Interviewer: The target is the heavy metal-binding protein HIP from oysters: MSKDLPANVATPHHVLIFDAVRTNIGNAYHSSTGVFIAPETGVYVFIWSFMNGAGAYHSTQLMVNTAEWGIVHAHSSSASFMQSTGVVVVYVNKGNDVFVKTSDSSNGIVISNMYGKTMFAGWKLH

Our starting minibinder is: SLYLIFGIIDDDGSYSPPYIKGIDSEEFTEEDREILRELSQYFSEEAIEKAMSAIKEYKRLNQ

Computed backbone of the complex, before any changes:
């Protein structure tokens, strides 16, 4: 994510868009929608890290189509930011959508700046 | 192999990734090692260790 996600946008069921693309081999990530479309059936590793602003709380889900494969919750104190990371190793069929979203438990700013990045990566293991 | 890294970190070519404990384990292919070293420029040491543990656990369960 190239910038912070303000609290009025970081609401429940919001798809996180990772718009600062460093690598996109195979062009499978669609930064307009925030969706990775699996170009091959196989076992993938997905990793995501997010930073809460002070007093924020978020649960973020790694989704494959409509199914949740991983969830991470973080609740920052009123005086601190908090970085949290999820990892899944998951079988994905060609054409499946993979994305990260906020869940029902989400409130406050998501940080992505020089002090901490909100990030998403994935690769095919086999 | 396919991977995607997000973040605003300018790569000026002077960055050397930190040593990753356990990176030489037989459980990782050389391609996996290359990706993990690349990700270590952006993700924390704890995040990388978590990813490596998840891969090892997957491979242990699928022997």
């Amino acid at each position: 994510m190239s910038k912070d996600l303000p609290a009025n946008v970081a609401t429940p069921h919001h798809v996180l868009i990772f718009d600062a693309v460093r690598t996109n081999i195979g062009n499978a990530y669609h930064s307009s929608t925030g969706v990775f479309i699996a170009p091959e059936t196989g076992v993938y590793v997905f990793i995501w890290s997010f930073m809460n602003g002070a007093g924020a709380y978020h649960s973020t889900q790694l989704m494959v189509n409509t199914a949740e494969w991983g969830i991470v919750h973080a609740h920052s104190s009123s005086a601190s930011f908090m970085q949290s990371t999820g990892v899944v190793v998951v079988y994905v069929n060609k054409g499946n959508d993979v994305f990260v979203k906020t869940s029902d438990s989400s409130n406050g700013i998501v940080i992505s700046n020089m002090y901490g990045k909100t990030m998403f990566a994935g690769w095919k293991l086999h | 192999s396919l991977y995607l890294i997000f973040g605003i970190i300018d790569d000026d070519g002077s960055y050397s990734p930190p040593y990753i404990k356990g990176i030489d384990s037989e459980e990782f292919t050389e391609e996996d090692r290359e990706i993990l070293r690349e990700l270590s420029q952006y993700f924390s040491e704890e995040a990388i260790e978590k990813a490596m543990s998840a891969i090892k656990e997957y491979k242990r369960l699928n022997q």

Where does it sit?

Designer: Its first strand pairs with target strands around Arg22 and Phe120 to Lys124, while two helices cover the target's Trp123 and Val87. All structures and binding changes here are predictions, not measurements.

Interviewer: Each candidate is compared with the best so far, the parent sequence. What about changing the binder's leucine 2 to phenylalanine, tyrosine 3 to arginine, phenylalanine 6 to leucine and phenylalanine 43 to valine?

Designer: That ranks far worse. Binder Leu6 keeps its predecessor's contacts, but Arg3 loses target Trp123, and the smaller Val43 loses target Ile47, Ser49 and Ala121. Reduced hydrophobic coverage may be responsible.

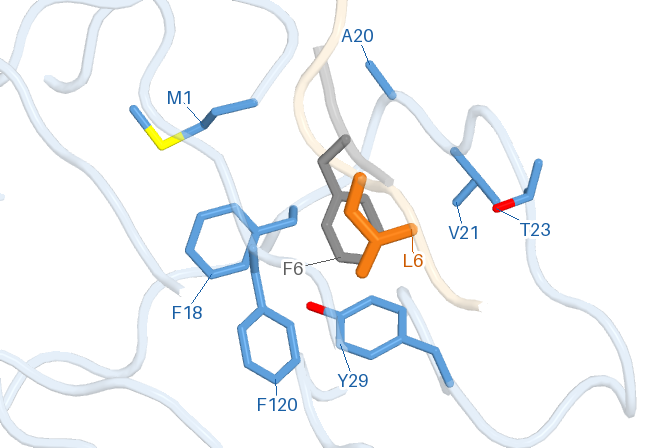
Phenylalanine 6 to leucine near target Phe18 and Phe120, with the old side chain gray, the new orange and target residues blue. Only one of the repeated predictions is pictured each time, with dashes for its possible hydrogen bonds; the text goes by what most predictions agree on, which may be fewer bonds.

Interviewer: Serine 1 to alanine, isoleucine 5 to valine, leucine 36 to glutamine and tyrosine 42 to leucine?

Designer: The predicted effect is strongly negative, with no reliable placement. Binder Leu36 rests against target Trp123, where polar glutamine may fit poorly.

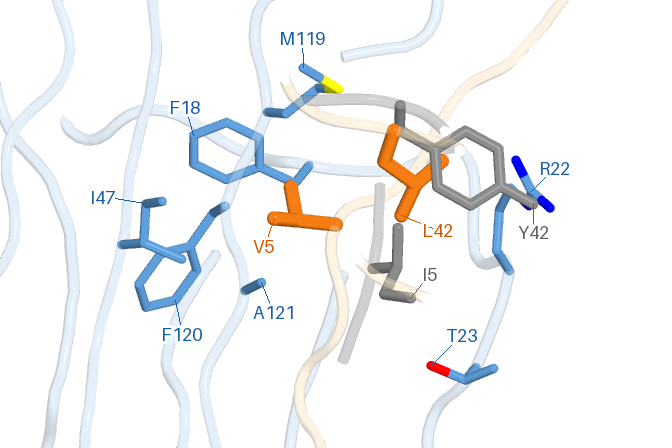
Isoleucine 5 to valine and tyrosine 42 to leucine, near target Arg22.

Interviewer: Phenylalanine 6 to methionine, aspartate 32 to lysine, tyrosine 42 to histidine and phenylalanine 43 to isoleucine?

Designer: These are predicted to be very damaging, and the pose is uncertain. One possible cost is that lysine cannot accept aspartate's hydrogen bond from target Trp123.

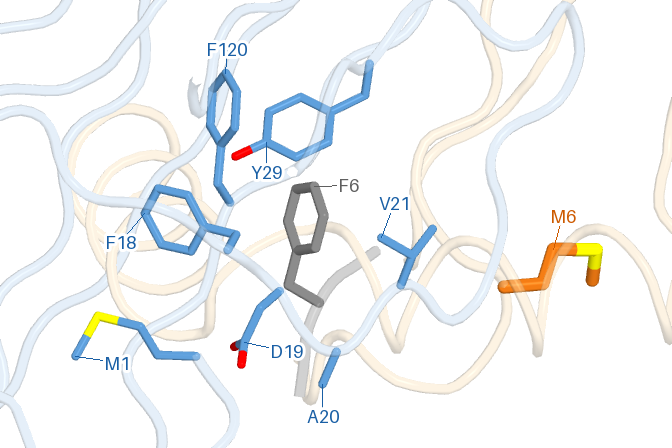
Phenylalanine 6 to methionine, overlaid on the parent's pose, near target Phe18 and Tyr29.

Interviewer: How about leucine 36 to phenylalanine, phenylalanine 43 to tryptophan and isoleucine 55 to phenylalanine?

Designer: It ranks far worse and lacks a dependable pose. The originals already touch target Trp123 or Ile47, so extra bulk may crowd that face.

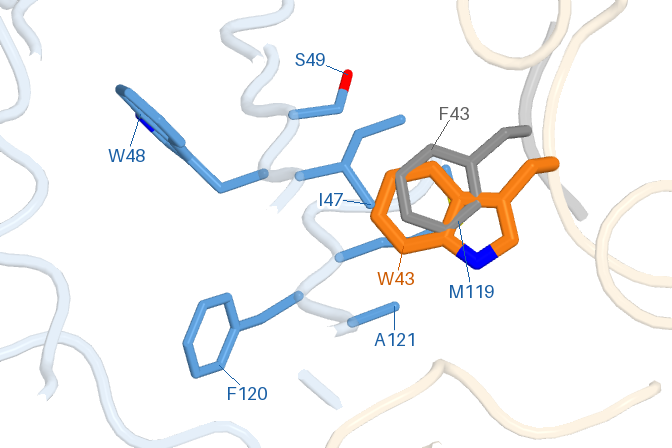
Phenylalanine 43 to tryptophan, near target Ile47 and Met119.

Interviewer: Isoleucine 35 to leucine, isoleucine 55 to tryptophan and tyrosine 58 to methionine?

Designer: The modelled interface deteriorates sharply, leaving no trustworthy arrangement. Methionine lacks tyrosine's hydroxyl for bonding to target His126, and tryptophan may overfill the space beside target Val45.

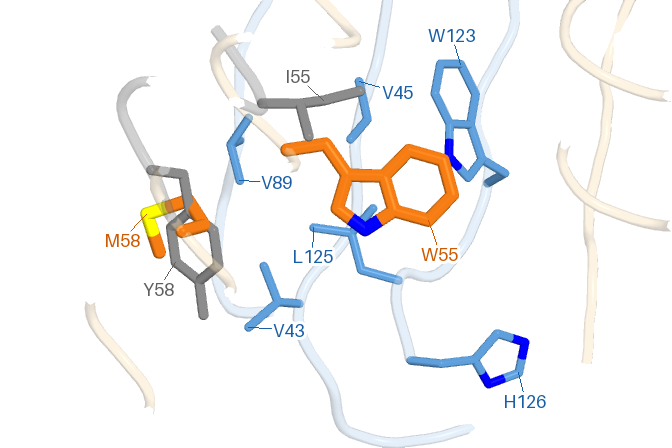
Tyrosine 58 to methionine and isoleucine 55 to tryptophan, near target Val45 and His126.

Interviewer: Leucine 2 to asparagine, leucine 39 to valine, phenylalanine 43 to tyrosine and isoleucine 55 to serine?

Designer: Together they are predicted to be very harmful. Placement is unresolved, but more polar side chains probably suit target Phe36, Ile47 and Val45 poorly.

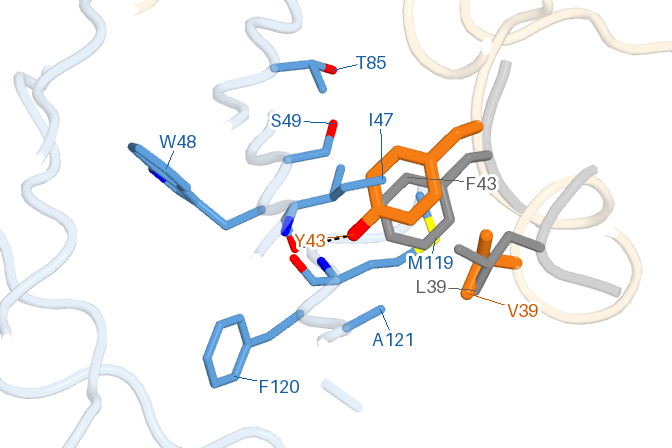
Phenylalanine 43 to tyrosine and leucine 39 to valine, near target Ile47 and Ala121.

Interviewer: And tyrosine 3 to isoleucine, leucine 39 to alanine and alanine 47 to leucine?

Designer: This candidate ranks far worse, without a convincing pose. Binder Tyr3 and Leu39 both cover target Trp123, which smaller replacements could expose.

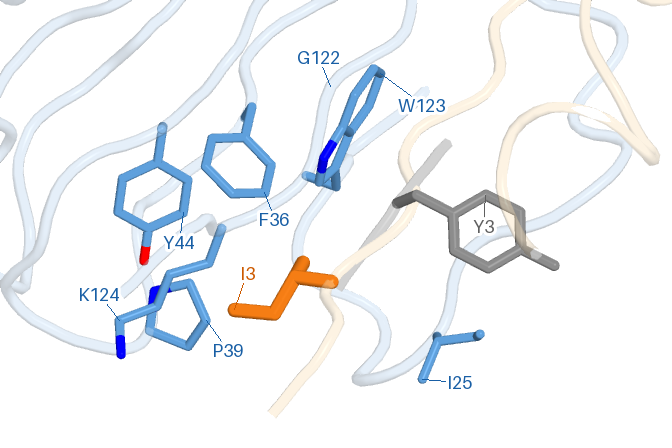
Tyrosine 3 to isoleucine, near target Ile25 and Trp123.

Interviewer: Isoleucine 5 to phenylalanine, isoleucine 8 to proline and aspartate 12 to valine?

Designer: The modelled interface improves greatly. Binder Phe5 reaches target Ala121 and pairs its backbone with target Thr23 as well as Arg22. Binder Pro8 leaves target Ser2 to lie against Lys117 and Met119, perhaps stiffening the loop, while binder Val12 makes no lasting contact. Their contributions cannot be separated, and all three enter the parent sequence.

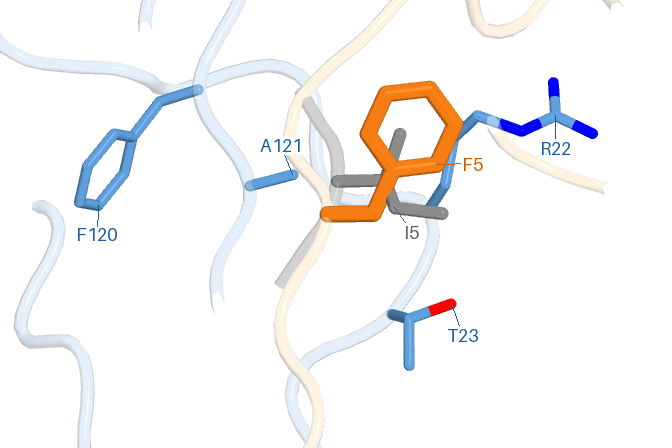
Isoleucine 5 to phenylalanine, near target Arg22, Thr23 and Ala121.

Interviewer: Leucine 2 to asparagine, leucine 4 to proline and isoleucine 9 to tyrosine?

Designer: The predicted effect is negative. Backbone bonds to target Lys124 and Gly122 disappear, and the tyrosine finds no steady partner. Proline lacks an amide hydrogen, which probably disrupts strand pairing.

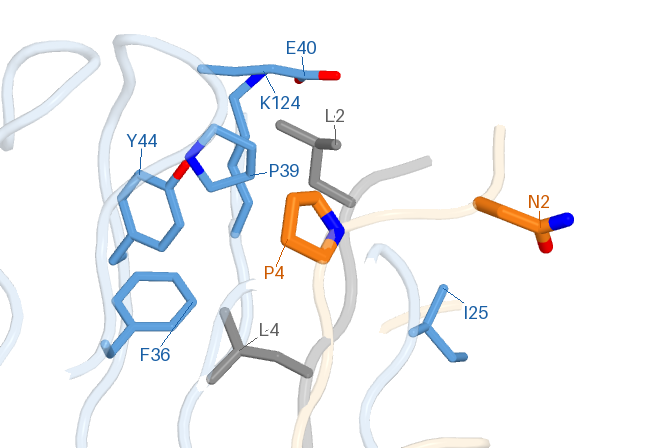
Leucine 4 to proline and leucine 2 to asparagine, parent overlaid on the new pose, near target Phe36 and Lys124.

Interviewer: What about phenylalanine 6 to serine, tyrosine 42 to isoleucine and alanine 51 to leucine?

Designer: That ranks worse. Binder Ser6 keeps its backbone bond but loses packing against target Val21, Tyr29 and Phe120, suggesting this pocket needs hydrophobic bulk. Tyrosine's hydrogen bond to target Arg22 also goes.

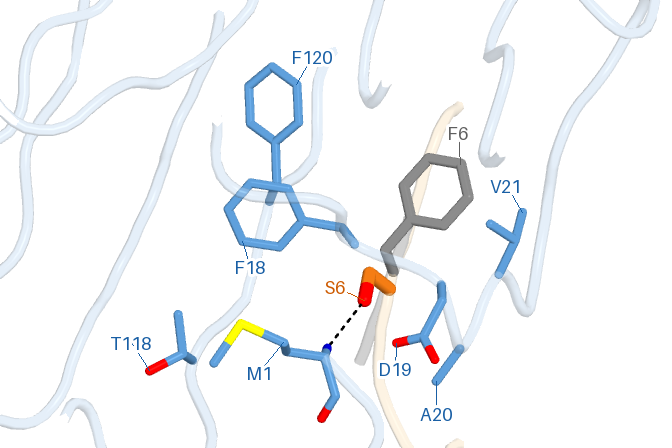
Phenylalanine 6 to serine, near target Phe18, Val21 and Phe120.

Interviewer: Leucine 4 to tryptophan, phenylalanine 5 to glutamine, isoleucine 35 to methionine and glutamate 38 to tyrosine?

Designer: The modelled interface deteriorates. The binder shifts, losing backbone pairing with target Gly122, Arg22 and Thr23. Tryptophan may be too large for leucine's place beside target Phe36.

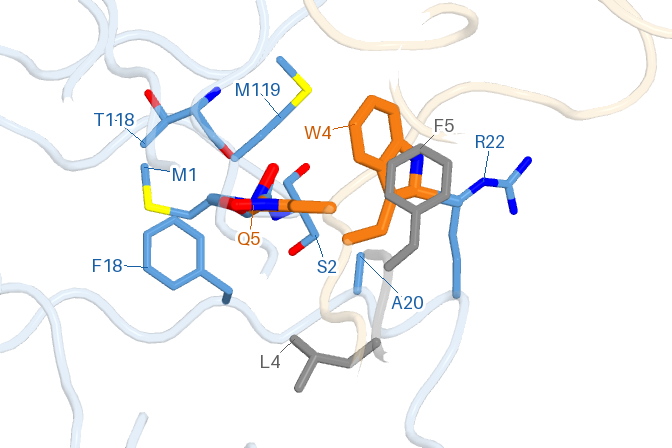
Leucine 4 to tryptophan and phenylalanine 5 to glutamine, parent overlaid on the new pose, near target Ala20 and Met119.

Interviewer: Aspartate 32 to glutamate, tyrosine 42 to phenylalanine and alanine 47 to valine?

Designer: These are predicted to be very damaging. Hydrogen bonds to target Trp123, Arg22 and Thr85 vanish. Even conservative substitutions may matter when a bond depends on exact reach or a single hydroxyl.

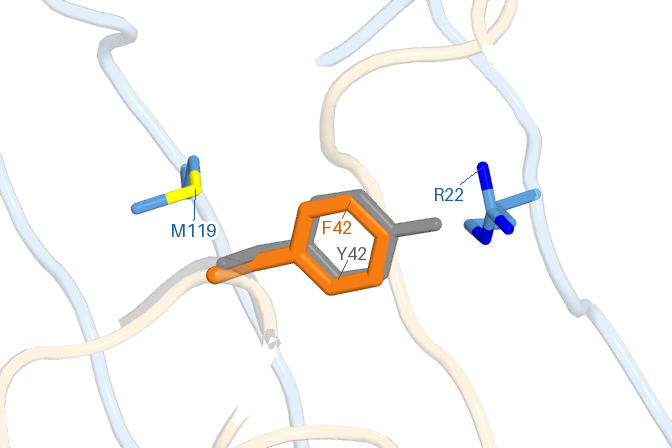
Tyrosine 42 to phenylalanine, near target Arg22 and Met119.

Interviewer: Leucine 2 to glycine, tyrosine 3 to threonine and leucine 4 to asparagine?

Designer: This ranks worse. The strand gives up much of its hydrophobic packing, and binder Phe5 pairs with target Ile25 instead of Arg22 and Thr23. The original side chains probably hold the strand in register.

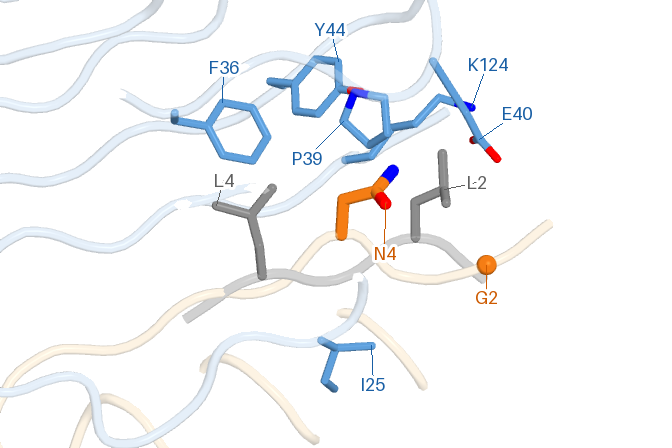
Leucine 4 to asparagine and leucine 2 to glycine, parent overlaid on the new pose, near target Phe36 and Pro39.

Interviewer: Phenylalanine 6 to leucine, isoleucine 9 to tyrosine, aspartate 11 to asparagine and glutamate 45 to arginine?

Designer: The predicted effect is positive, and all four join the parent sequence. Binder Leu6 still occupies its pocket, Tyr9 reaches target Ser2 and Ser112 to Met114, and binder Asn11 hydrogen-bonds to target Arg22. The arginine has no stable partner. Binder Leu6 and Tyr9 each appear in earlier, poorer candidates, so context seems to matter.

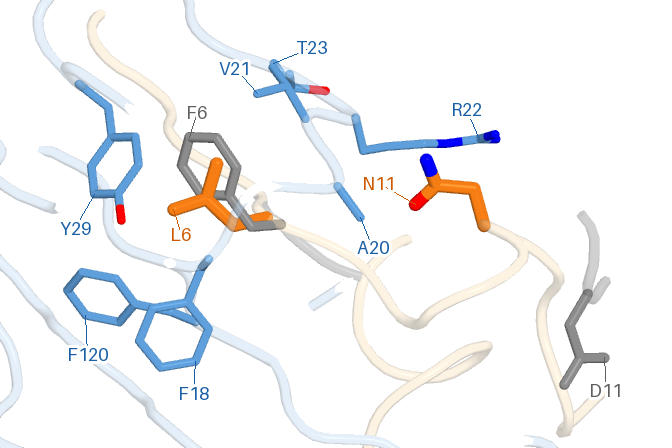
Phenylalanine 6 to leucine and aspartate 11 to asparagine, near target Phe18 and Arg22.

Interviewer: Leucine 4 to proline, glycine 7 to alanine, aspartate 10 to glycine and glutamate 57 to arginine?

Designer: It ranks far worse. Backbone bonds to target Gly122, Met1 and Ala20 go, along with aspartate's salt bridge to target Lys117. Proline again plausibly interrupts the strand.

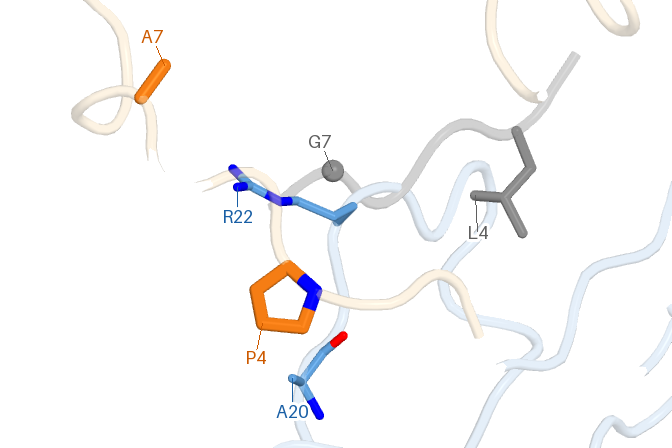
Leucine 4 to proline and glycine 7 to alanine, parent overlaid on the new pose, near target Ala20 and Arg22.

Interviewer: Glycine 7 to alanine, alanine 51 to isoleucine and lysine 59 to arginine?

Designer: The modelled interface deteriorates severely. Binder Ile51 gains target Trp123, but binder Ala7 loses the bond to target Met1, and binder Leu2 leaves target Pro39, Glu40 and Tyr44. Added bulk may displace the strand, though the contacts don't settle the cause.

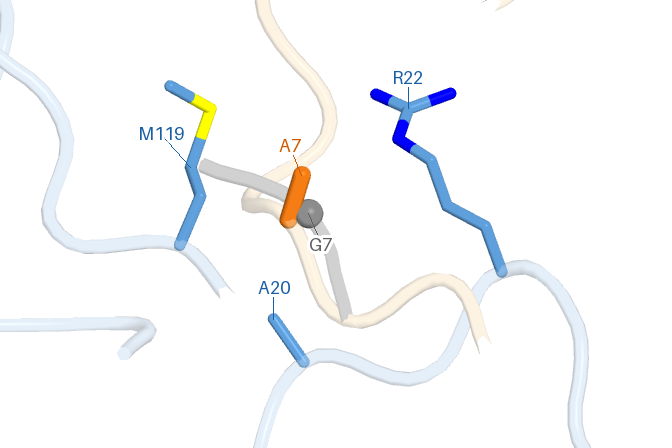
Glycine 7 to alanine, near target Ala20, Arg22 and Met119.

Interviewer: Phenylalanine 5 to serine, leucine 36 to isoleucine, tyrosine 42 to aspartate and alanine 54 to methionine?

Designer: That is predicted to be very harmful, despite a new salt bridge to target Arg22. Serine keeps the backbone pairing but loses the ring's packing on that arginine, and binder Leu2 sheds contacts too. Those losses may outweigh the added attraction.

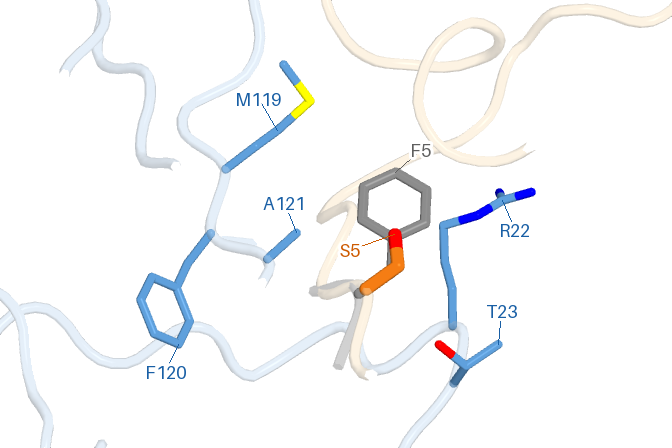
Phenylalanine 5 to serine, near target Arg22 and Thr23.

Interviewer: Which design ranks best overall?

Designer: The one carrying Phe5, Leu6, Pro8, Tyr9, Asn11, Val12 and Arg45. It ranks far better than the start, with a confidently predicted interface: SLYLFLGPYDNVGSYSPPYIKGIDSEEFTEEDREILRELSQYFSREAIEKAMSAIKEYKRLNQ

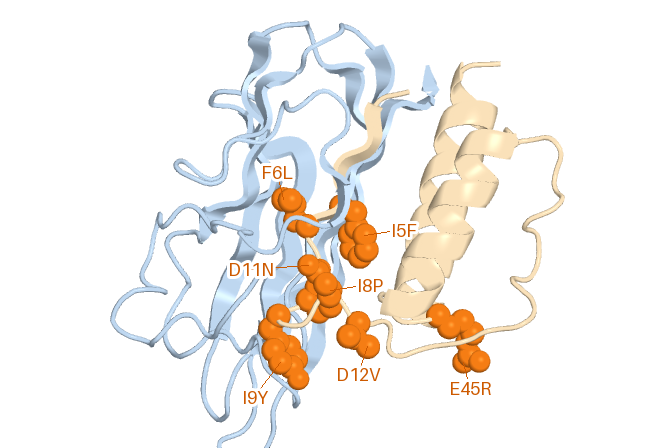
The final complex, target pale blue and binder pale orange, with side chains that differ from the start as orange spheres.

Interviewer: So what does this target want?

Designer: The predictions favor a paired binder strand with hydrophobic side chains at 2, 4 and 6 and aromatics at 3 and 5, followed by Gly7, Pro8, Tyr9 and an acidic Asp10. Elsewhere in the binder, they favor nonpolar Ile35, Leu36, Leu39, Phe43 and Ile55, small alanines at 47 and 51, and hydrogen bonds from Asp32, Tyr42 and Tyr58 to the target's Trp123, Arg22 and His126, respectively.

Because the substitutions come in groups, each preference is an inference. The pattern argues against proline or small polar residues in the strand, extra bulk on the helical face, and removing those hydrogen bonds.